Q: The target is bifunctional adenosylcobinamide kinase/adenosylcobinamide-phosphate guanylyltransferase from Bacillaceae.

Target sequence: MHVVIGGAYSGKRQFVRENWESFQLISAYEKKHWDESVTEAVIAYEGFEVWVEELLDNGKSNDEIINWFKQWLNDLDNRNVILIMLEIGKGIVPIEEKNRRLRDIVGWIQQEAVRQADKATSIWHGLAKTMK

Starting minibinder: GRLKRVDELLDRIEKLLDENPKENADEILSLHAQAFFILKAMVAERSEPRETLRRAKRAKRIGIRMKEKGVDIESRIIYLLTKYIEALEKILAQ

Here is the predicted structure of the unmutated complex.
Amino acid sequence: MHVVIGGAYSGKRQFVRENWESFQLISAYEKKHWDESVTEAVIAYEGFEVWVEELLDNGKSNDEIINWFKQWLNDLDNRNVILIMLEIGKGIVPIEEKNRRLRDIVGWIQQEAVRQADKATSIWHGLAKTMK
Amino acid sequence: GRLKRVDELLDRIEKLLDENPKENADEILSLHAQAFFILKAMVAERSEPRETLRRAKRAKRIGIRMKEKGVDIESRIIYLLTKYIEALEKILAQ
Repeated sequence: MHVVIGGAYSGKRQFVRENWESFQLISAYEKKHWDESVTEAVIAYEGFEVWVEELLDNGKSNDEIINWFKQWLNDLDNRNVILIMLEIGKGIVPIEEKNRRLRDIVGWIQQEAVRQADKATSIWHGLAKTMK
Repeated sequence: GRLKRVDELLDRIEKLLDENPKENADEILSLHAQAFFILKAMVAERSEPRETLRRAKRAKRIGIRMKEKGVDIESRIIYLLTKYIEALEKILAQ
């Protein structure tokens, strides 16, 4: 499993396209969910903050969402999985409690993803830096 | 100020989109990123919420137009601008 992390306008998706010739993209921004049918050998997931927000809106607690993510990771076939993760919340002051919870939960699941990853890459202004 | 700078950036993007969007894609993306980060900061500070809202809406519309013209703006940028618009609307409704 490979984790790619970066902020807005960092070039995360371009980095993935340059390093993997072919993959199925499962994007929350395109209204797909984490349980979408897998049809290719390499699978990339993105938009975890959208999925976390959906779970918050459905009344899930922070712990329930973190446990969902841990269980989801455990159930994945990790050999050819890429997690594209947005570094959210830096420089943004949340107005609502939901947005504070969103920032905190996304931070927690990113740490867990990096802990479990074989390789993690941080993207900043189009520059890739190996985290592990 | 900062909103005047956002207007200048967005005006320049629109001109480039009218001329040669694909040839100008890197410049267009750079200008939009600059406008995006100014707007992000103003949302966080709750600075001039009505005028910031107007520009966030314009930046979102321009981002959609960038995609239509073949400039490769990531969908997460449109998502974040939508979140900023929602936050500003909530501030103004209080």

A: All structures and effects described here are computed predictions, not measurements.

Q: The binder's Arg76 touches the target's Lys12 and Tyr29 and forms a salt bridge with Glu46. What does R76E do?

A: It is predicted to boost binding greatly, and this design becomes the reference, the best so far, on which further edits are made. Glu76 stays against Tyr29 and pairs with Lys12, while the binder's Ser75 gains a hydrogen bond to the target's Glu30. Turning repulsion from Lys12 into attraction probably outweighs losing the Glu46 bridge.

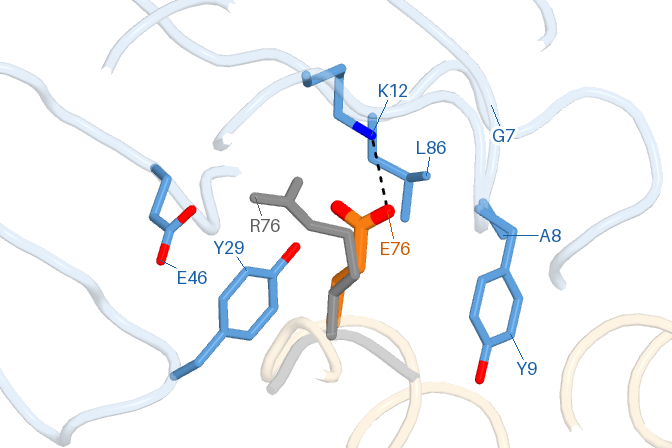
R76E near the target's Lys12, Tyr29 and Glu46, with the old side chain gray, the new one orange and target residues blue. Throughout, dashed lines are the polar contacts of just the one model drawn; some don't hold up in repeat predictions, and the text doesn't count them.

Q: Tyr79, also in binder helix 4, lies against the target's Tyr29, Glu49 and Val50 and hydrogen-bonds to Glu53. What about Y79H?

A: The predicted effect is positive, making this the new reference. His79 keeps only the Tyr29 and Val50 contacts, while the binder's Lys40 gains contact with the target's Gly89 backbone and Gly91. The smaller ring may let the binder settle closer there.

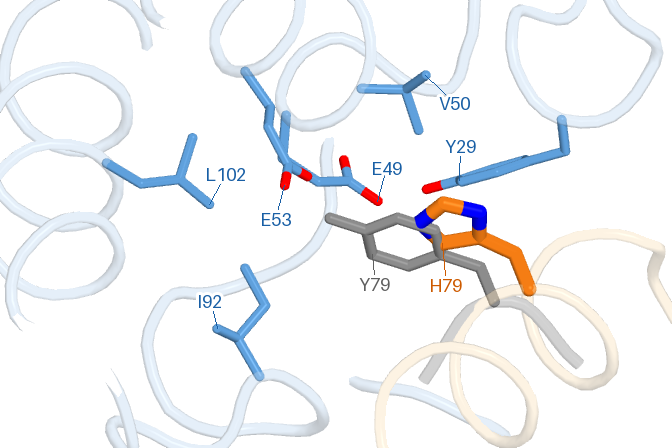
Y79H beside the target's Tyr29, Glu49, Val50 and Glu53.

Q: In binder helix 2, Ala33 touches the target's Tyr9, and Lys40 meets its Gly89, Lys90 and Gly91. How does A33E+K40E fare?

A: It brings a predicted gain, and both edits join the reference. Glu33 still touches Tyr9. Glu40 gives up the hydrogen bond to Gly89 but stays against Lys90 and Gly91, and the binder's Ala44 now reaches that lysine, though some contacts with Gly91 and Val93 disappear. An acid plausibly suits the lysine's surroundings, but neither edit can be credited alone.

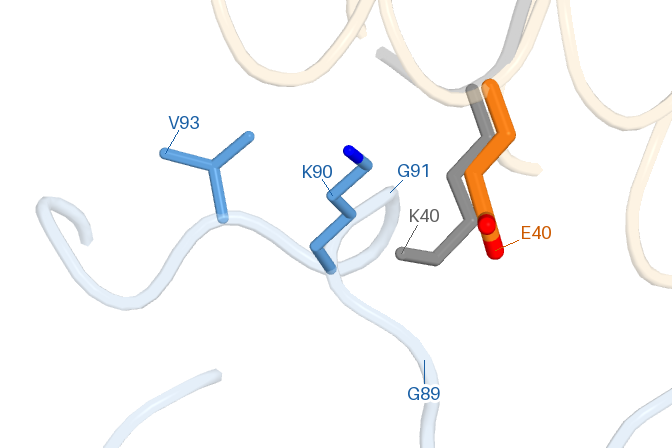
K40E beside the target's Gly89, Lys90 and Gly91.

Q: The binder's Ile77 rests against the target's Ala8 and Tyr9. What happens with I77Q?

A: It is predicted to diminish binding. Gln77 touches only Tyr9, and the binder's Glu76 loses a hydrogen bond to the target's Tyr29. A polar amide probably covers this nonpolar patch less well.

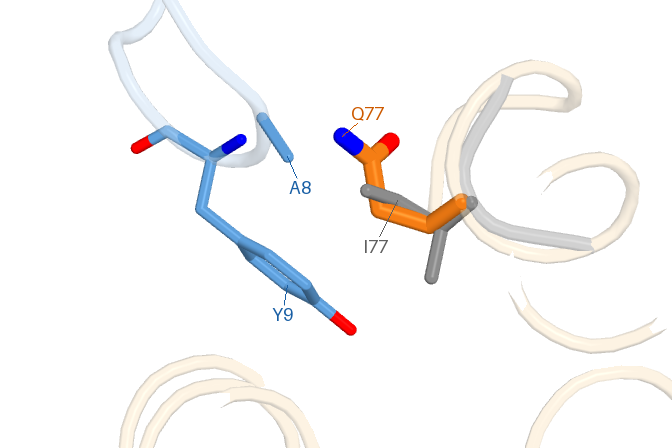
I77Q next to the target's Ala8 and Tyr9.

Q: And A44S, where the binder's alanine touches the target's Lys90?

A: The result is a predicted loss. Ser44 leaves Lys90 and only grazes the target's Val93. A methyl group may suit that lysine better than a hydroxyl does.

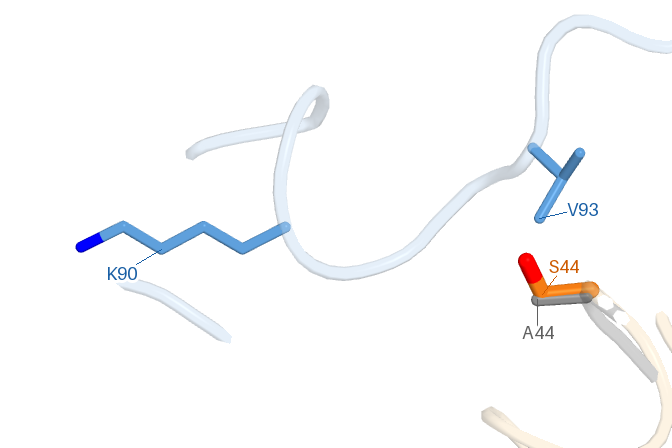
A44S near the target's Lys90 and Val93.

Q: The binder's Ser75 hydrogen-bonds to the target's Glu30, and its Tyr84 lies against Gly91. What does S75L+Y84N do?

A: The predicted effect is strongly negative. Leu75 touches the target's Tyr29 and Glu30 without the hydrogen bond, Asn84 makes no lasting contact, and helix 2 loosens at the target's Ala8 and Lys90. Either edit could be responsible.

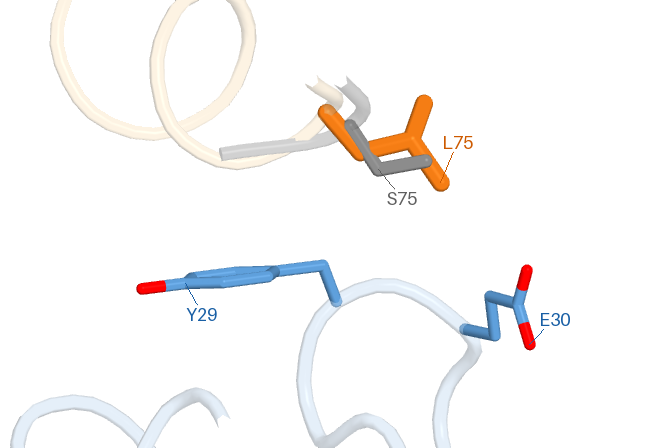
S75L beside the target's Tyr29 and Glu30.

Q: Asp18, in binder helix 1, has no lasting target contact. What about D18N?

A: Predicted binding is essentially unchanged, so the reference stands. Asn18 also stays clear of the target, which probably makes the lost charge unimportant.

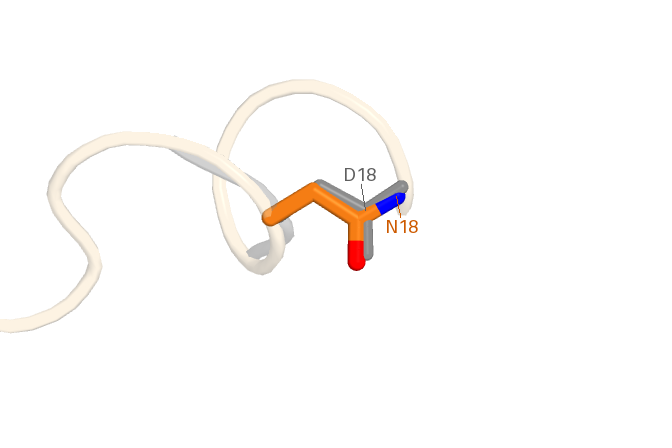
D18N, with no target residue close enough to draw.

Q: What does I77K do to the binder's isoleucine contact with the target's Ala8 and Tyr9?

A: It is predicted to diminish binding sharply. Lys77 still reaches both, but the binder's Phe37 loses Ala8 and Glu76 loses its hydrogen bond to the target's Tyr29. Placing a charge against this nonpolar patch is probably costly.

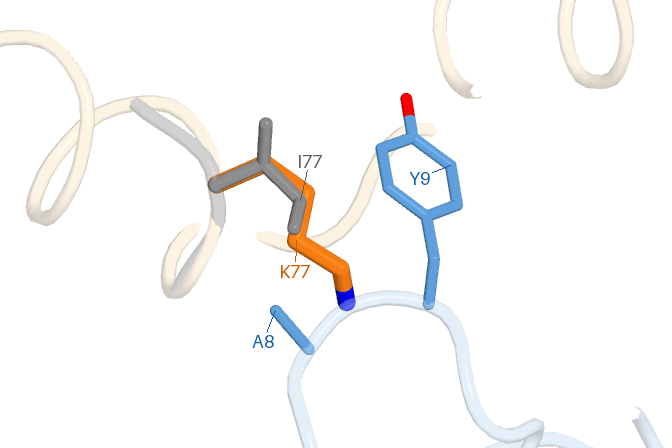
I77K against the target's Ala8 and Tyr9.

Q: The binder's Leu29 only brushes the target's Tyr9, while Ile77 contacts Ala8 and Tyr9. How does L29Y+I77L compare?

A: The predicted effect is neutral, and neither edit is kept. The binder's new Tyr29 rests against Tyr9 and Leu77 retains both contacts, though Glu76 again loses its hydrogen bond. Leucine may preserve the needed nonpolar character, or the edits may offset each other.

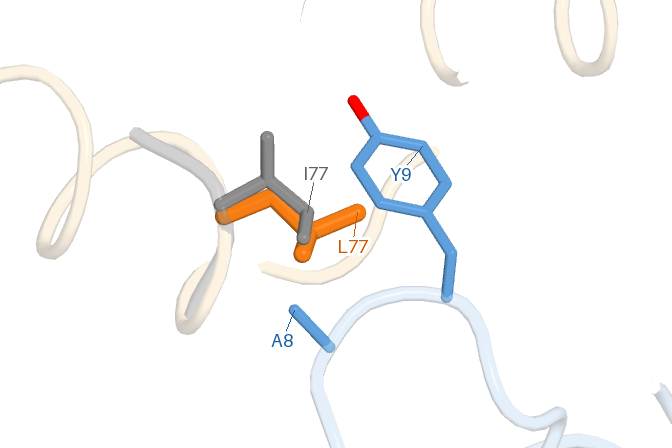
I77L beside the target's Ala8 and Tyr9.

Q: The binder's Glu40 sits against the target's Lys90 and Gly91. What comes of E40Y?

A: A predicted loss follows. Tyr40 hydrogen-bonds to the Gly89 backbone and touches Gly91 and Val93, and the binder's Arg46 bonds to the target's Ile95 backbone. However, binder positions 40 and 44 both leave Lys90, and contacts with the target's Tyr9 and Arg13 drop away. The new bonds apparently cannot compensate.

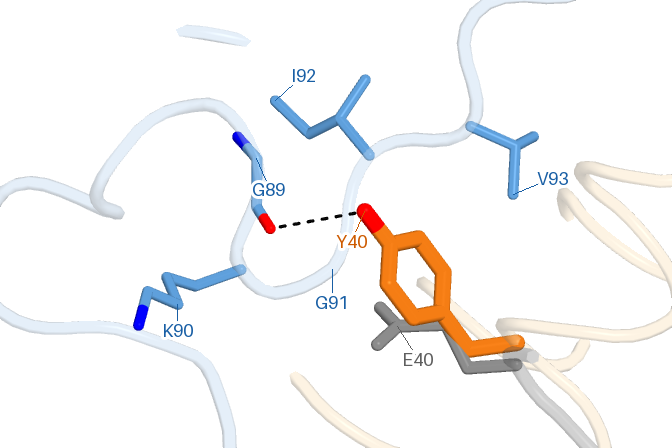
E40Y along the target's loop from Gly89 to Val93.

Q: What if A44Q replaces the binder's alanine against the target's Lys90?

A: The predicted effect is negative. Gln44 hydrogen-bonds to the Lys90 backbone, but the binder's Phe37 loses the target's Ala8. Together with serine, this suggests a preference for a small nonpolar side chain.

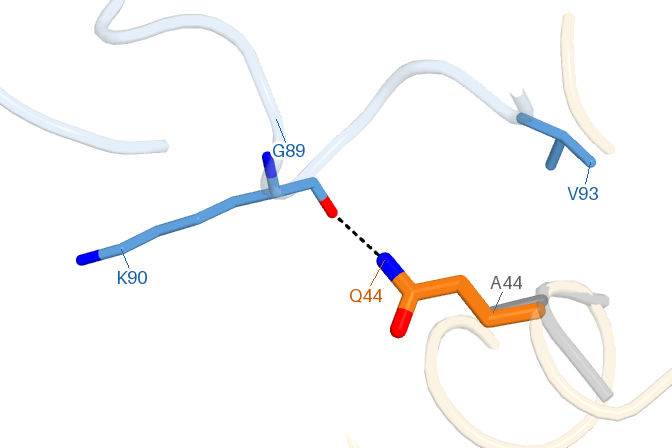
A44Q near the target's Gly89, Lys90 and Val93.

Q: The binder's Leu80 contacts Leu86 in a target strand. How does L80M do?

A: It gives a large predicted loss. Met80 keeps Leu86 and adds Ala8, but the binder's Phe37 loses Ala8, and Glu40 and Ala44 lose the target's Lys90. The longer side chain may nudge helix 2 out of place.

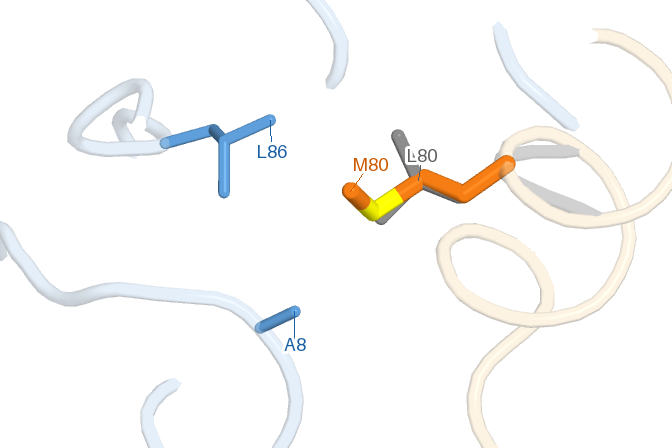
L80M with the target's Ala8 and Leu86.

Q: What about E40Q, which neutralizes the binder's glutamate beside the target's Lys90 and Gly91?

A: It is predicted to diminish binding. Gln40 only skims Lys90, Gly91 and Ile92, while the binder's Phe37 and Ala44 lose their Ala8 and Lys90 contacts. Because the shape is so similar, the negative charge probably matters.

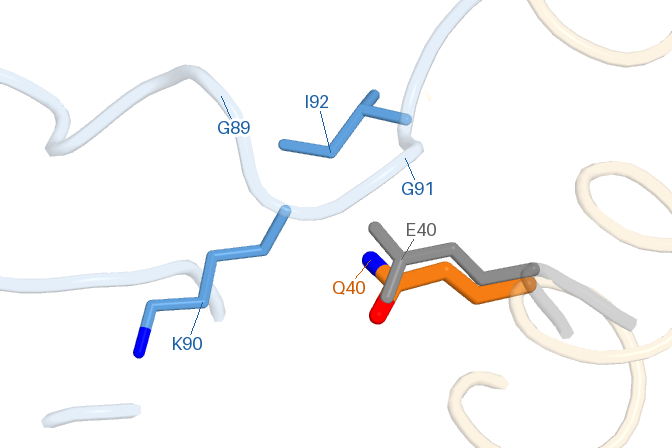
E40Q near the target's Lys90, Gly91 and Ile92.

Q: The binder's Tyr84 lies against the target's Gly91. What does Y84H do?

A: The predicted effect is strongly negative. His84 holds no lasting contact, the binder's Glu40 and Ala44 leave the target's Lys90, and Glu76 loses its hydrogen bond. Like asparagine, histidine may be too short to reach the loop.

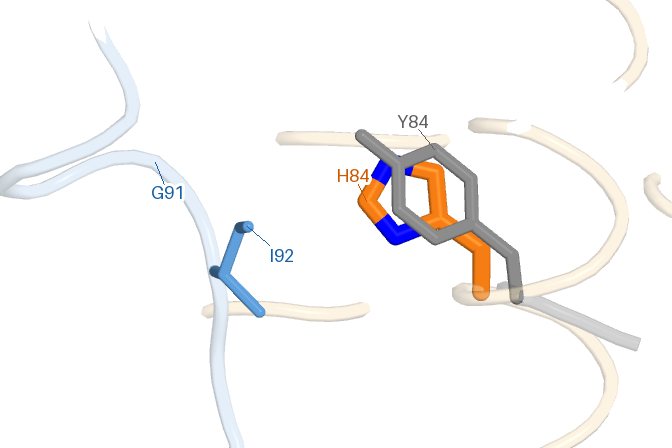
Y84H near the target's Gly91 and Ile92.

Q: The binder's Phe36 and Ile77 both touch the target's Ala8 and Tyr9. What happens with F36V+I77Y?

A: The predicted loss is large. The binder cannot be placed reliably, so its new contacts are unknown. Shrinking one side chain while enlarging the other may spoil the fit, but their effects cannot be separated.

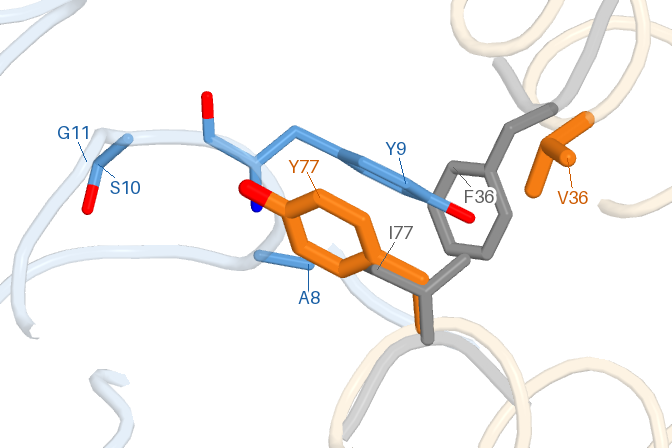
F36V+I77Y around the target's Ala8 and Tyr9.

Q: The binder's own Lys90 forms a salt bridge with the target's Glu96. What about K90E?

A: Predicted binding hardly changes, and the edit is not kept. Glu90 now sits near a like charge, so the contacts do not explain this tolerance.

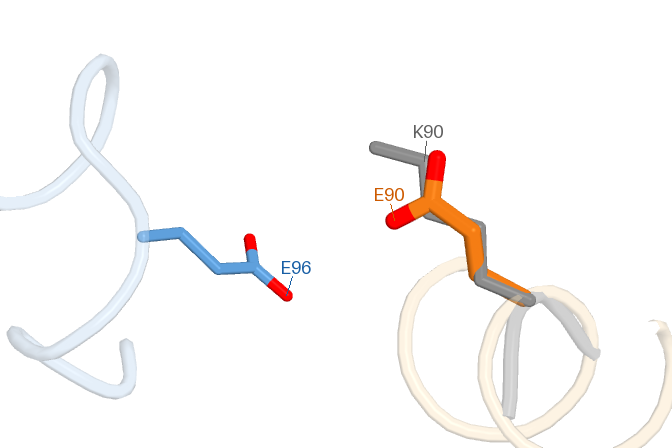
The binder's K90E beside the target's Glu96.

Q: The binder's Glu33 touches the target's Tyr9, while Glu76 pairs with Lys12 and hydrogen-bonds to Tyr29. How does E33D+E76F fare?

A: It is predicted to diminish binding greatly, and the binder's position becomes uncertain. Phenylalanine can make neither of Glu76's polar interactions, a plausible cause, though E33D may contribute.

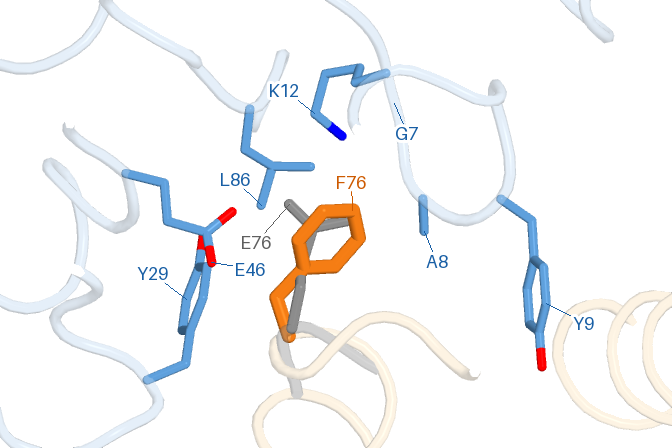
E76F near the target's Lys12, Tyr29 and Glu46.

Q: Which design is best overall?

A: The reference carrying A33E+K40E+R76E+Y79H, with a confidently modelled interface and a large predicted gain over the start.

Final sequence: GRLKRVDELLDRIEKLLDENPKENADEILSLHEQAFFILEAMVAERSEPRETLRRAKRAKRIGIRMKEKGVDIESEIIHLLTKYIEALEKILAQ

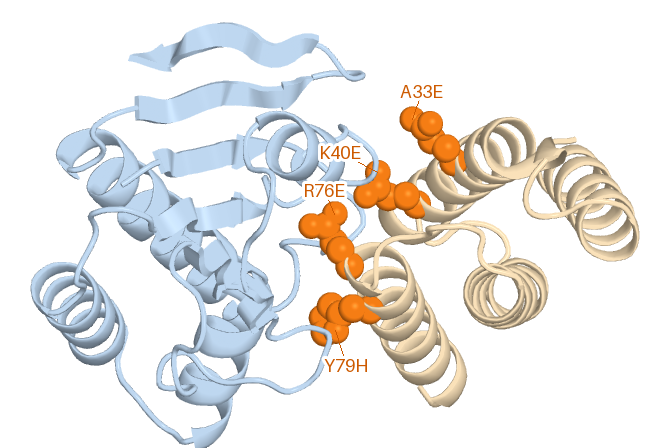
The final complex, with the target pale blue, the binder pale orange and the changed side chains as orange spheres.

Q: What does this target want from a binder?

A: The predictions favor glutamate at binder position 76, facing the target's Lys12, and histidine over tyrosine at 79, against its Tyr29 and Val50. They favor nonpolar cover for the target's Ala8 and Tyr9, supplied by Phe36, Phe37 and Ile77, and leucine at 80 against Leu86. Along the target's Lys90 and Gly91, they favor glutamate at 40, alanine at 44 and tyrosine at 84. The binder's Asp72 and Lys83 keep salt bridges to Arg17 and Glu53, though their importance is untested.

The predictions disfavor a positive charge at 76, polar or charged residues at 77, methionine at 80, polar residues at 44, shorter side chains at 84 and removing the acid at 40. An added contact is a poor trade when it comes with a looser fit elsewhere.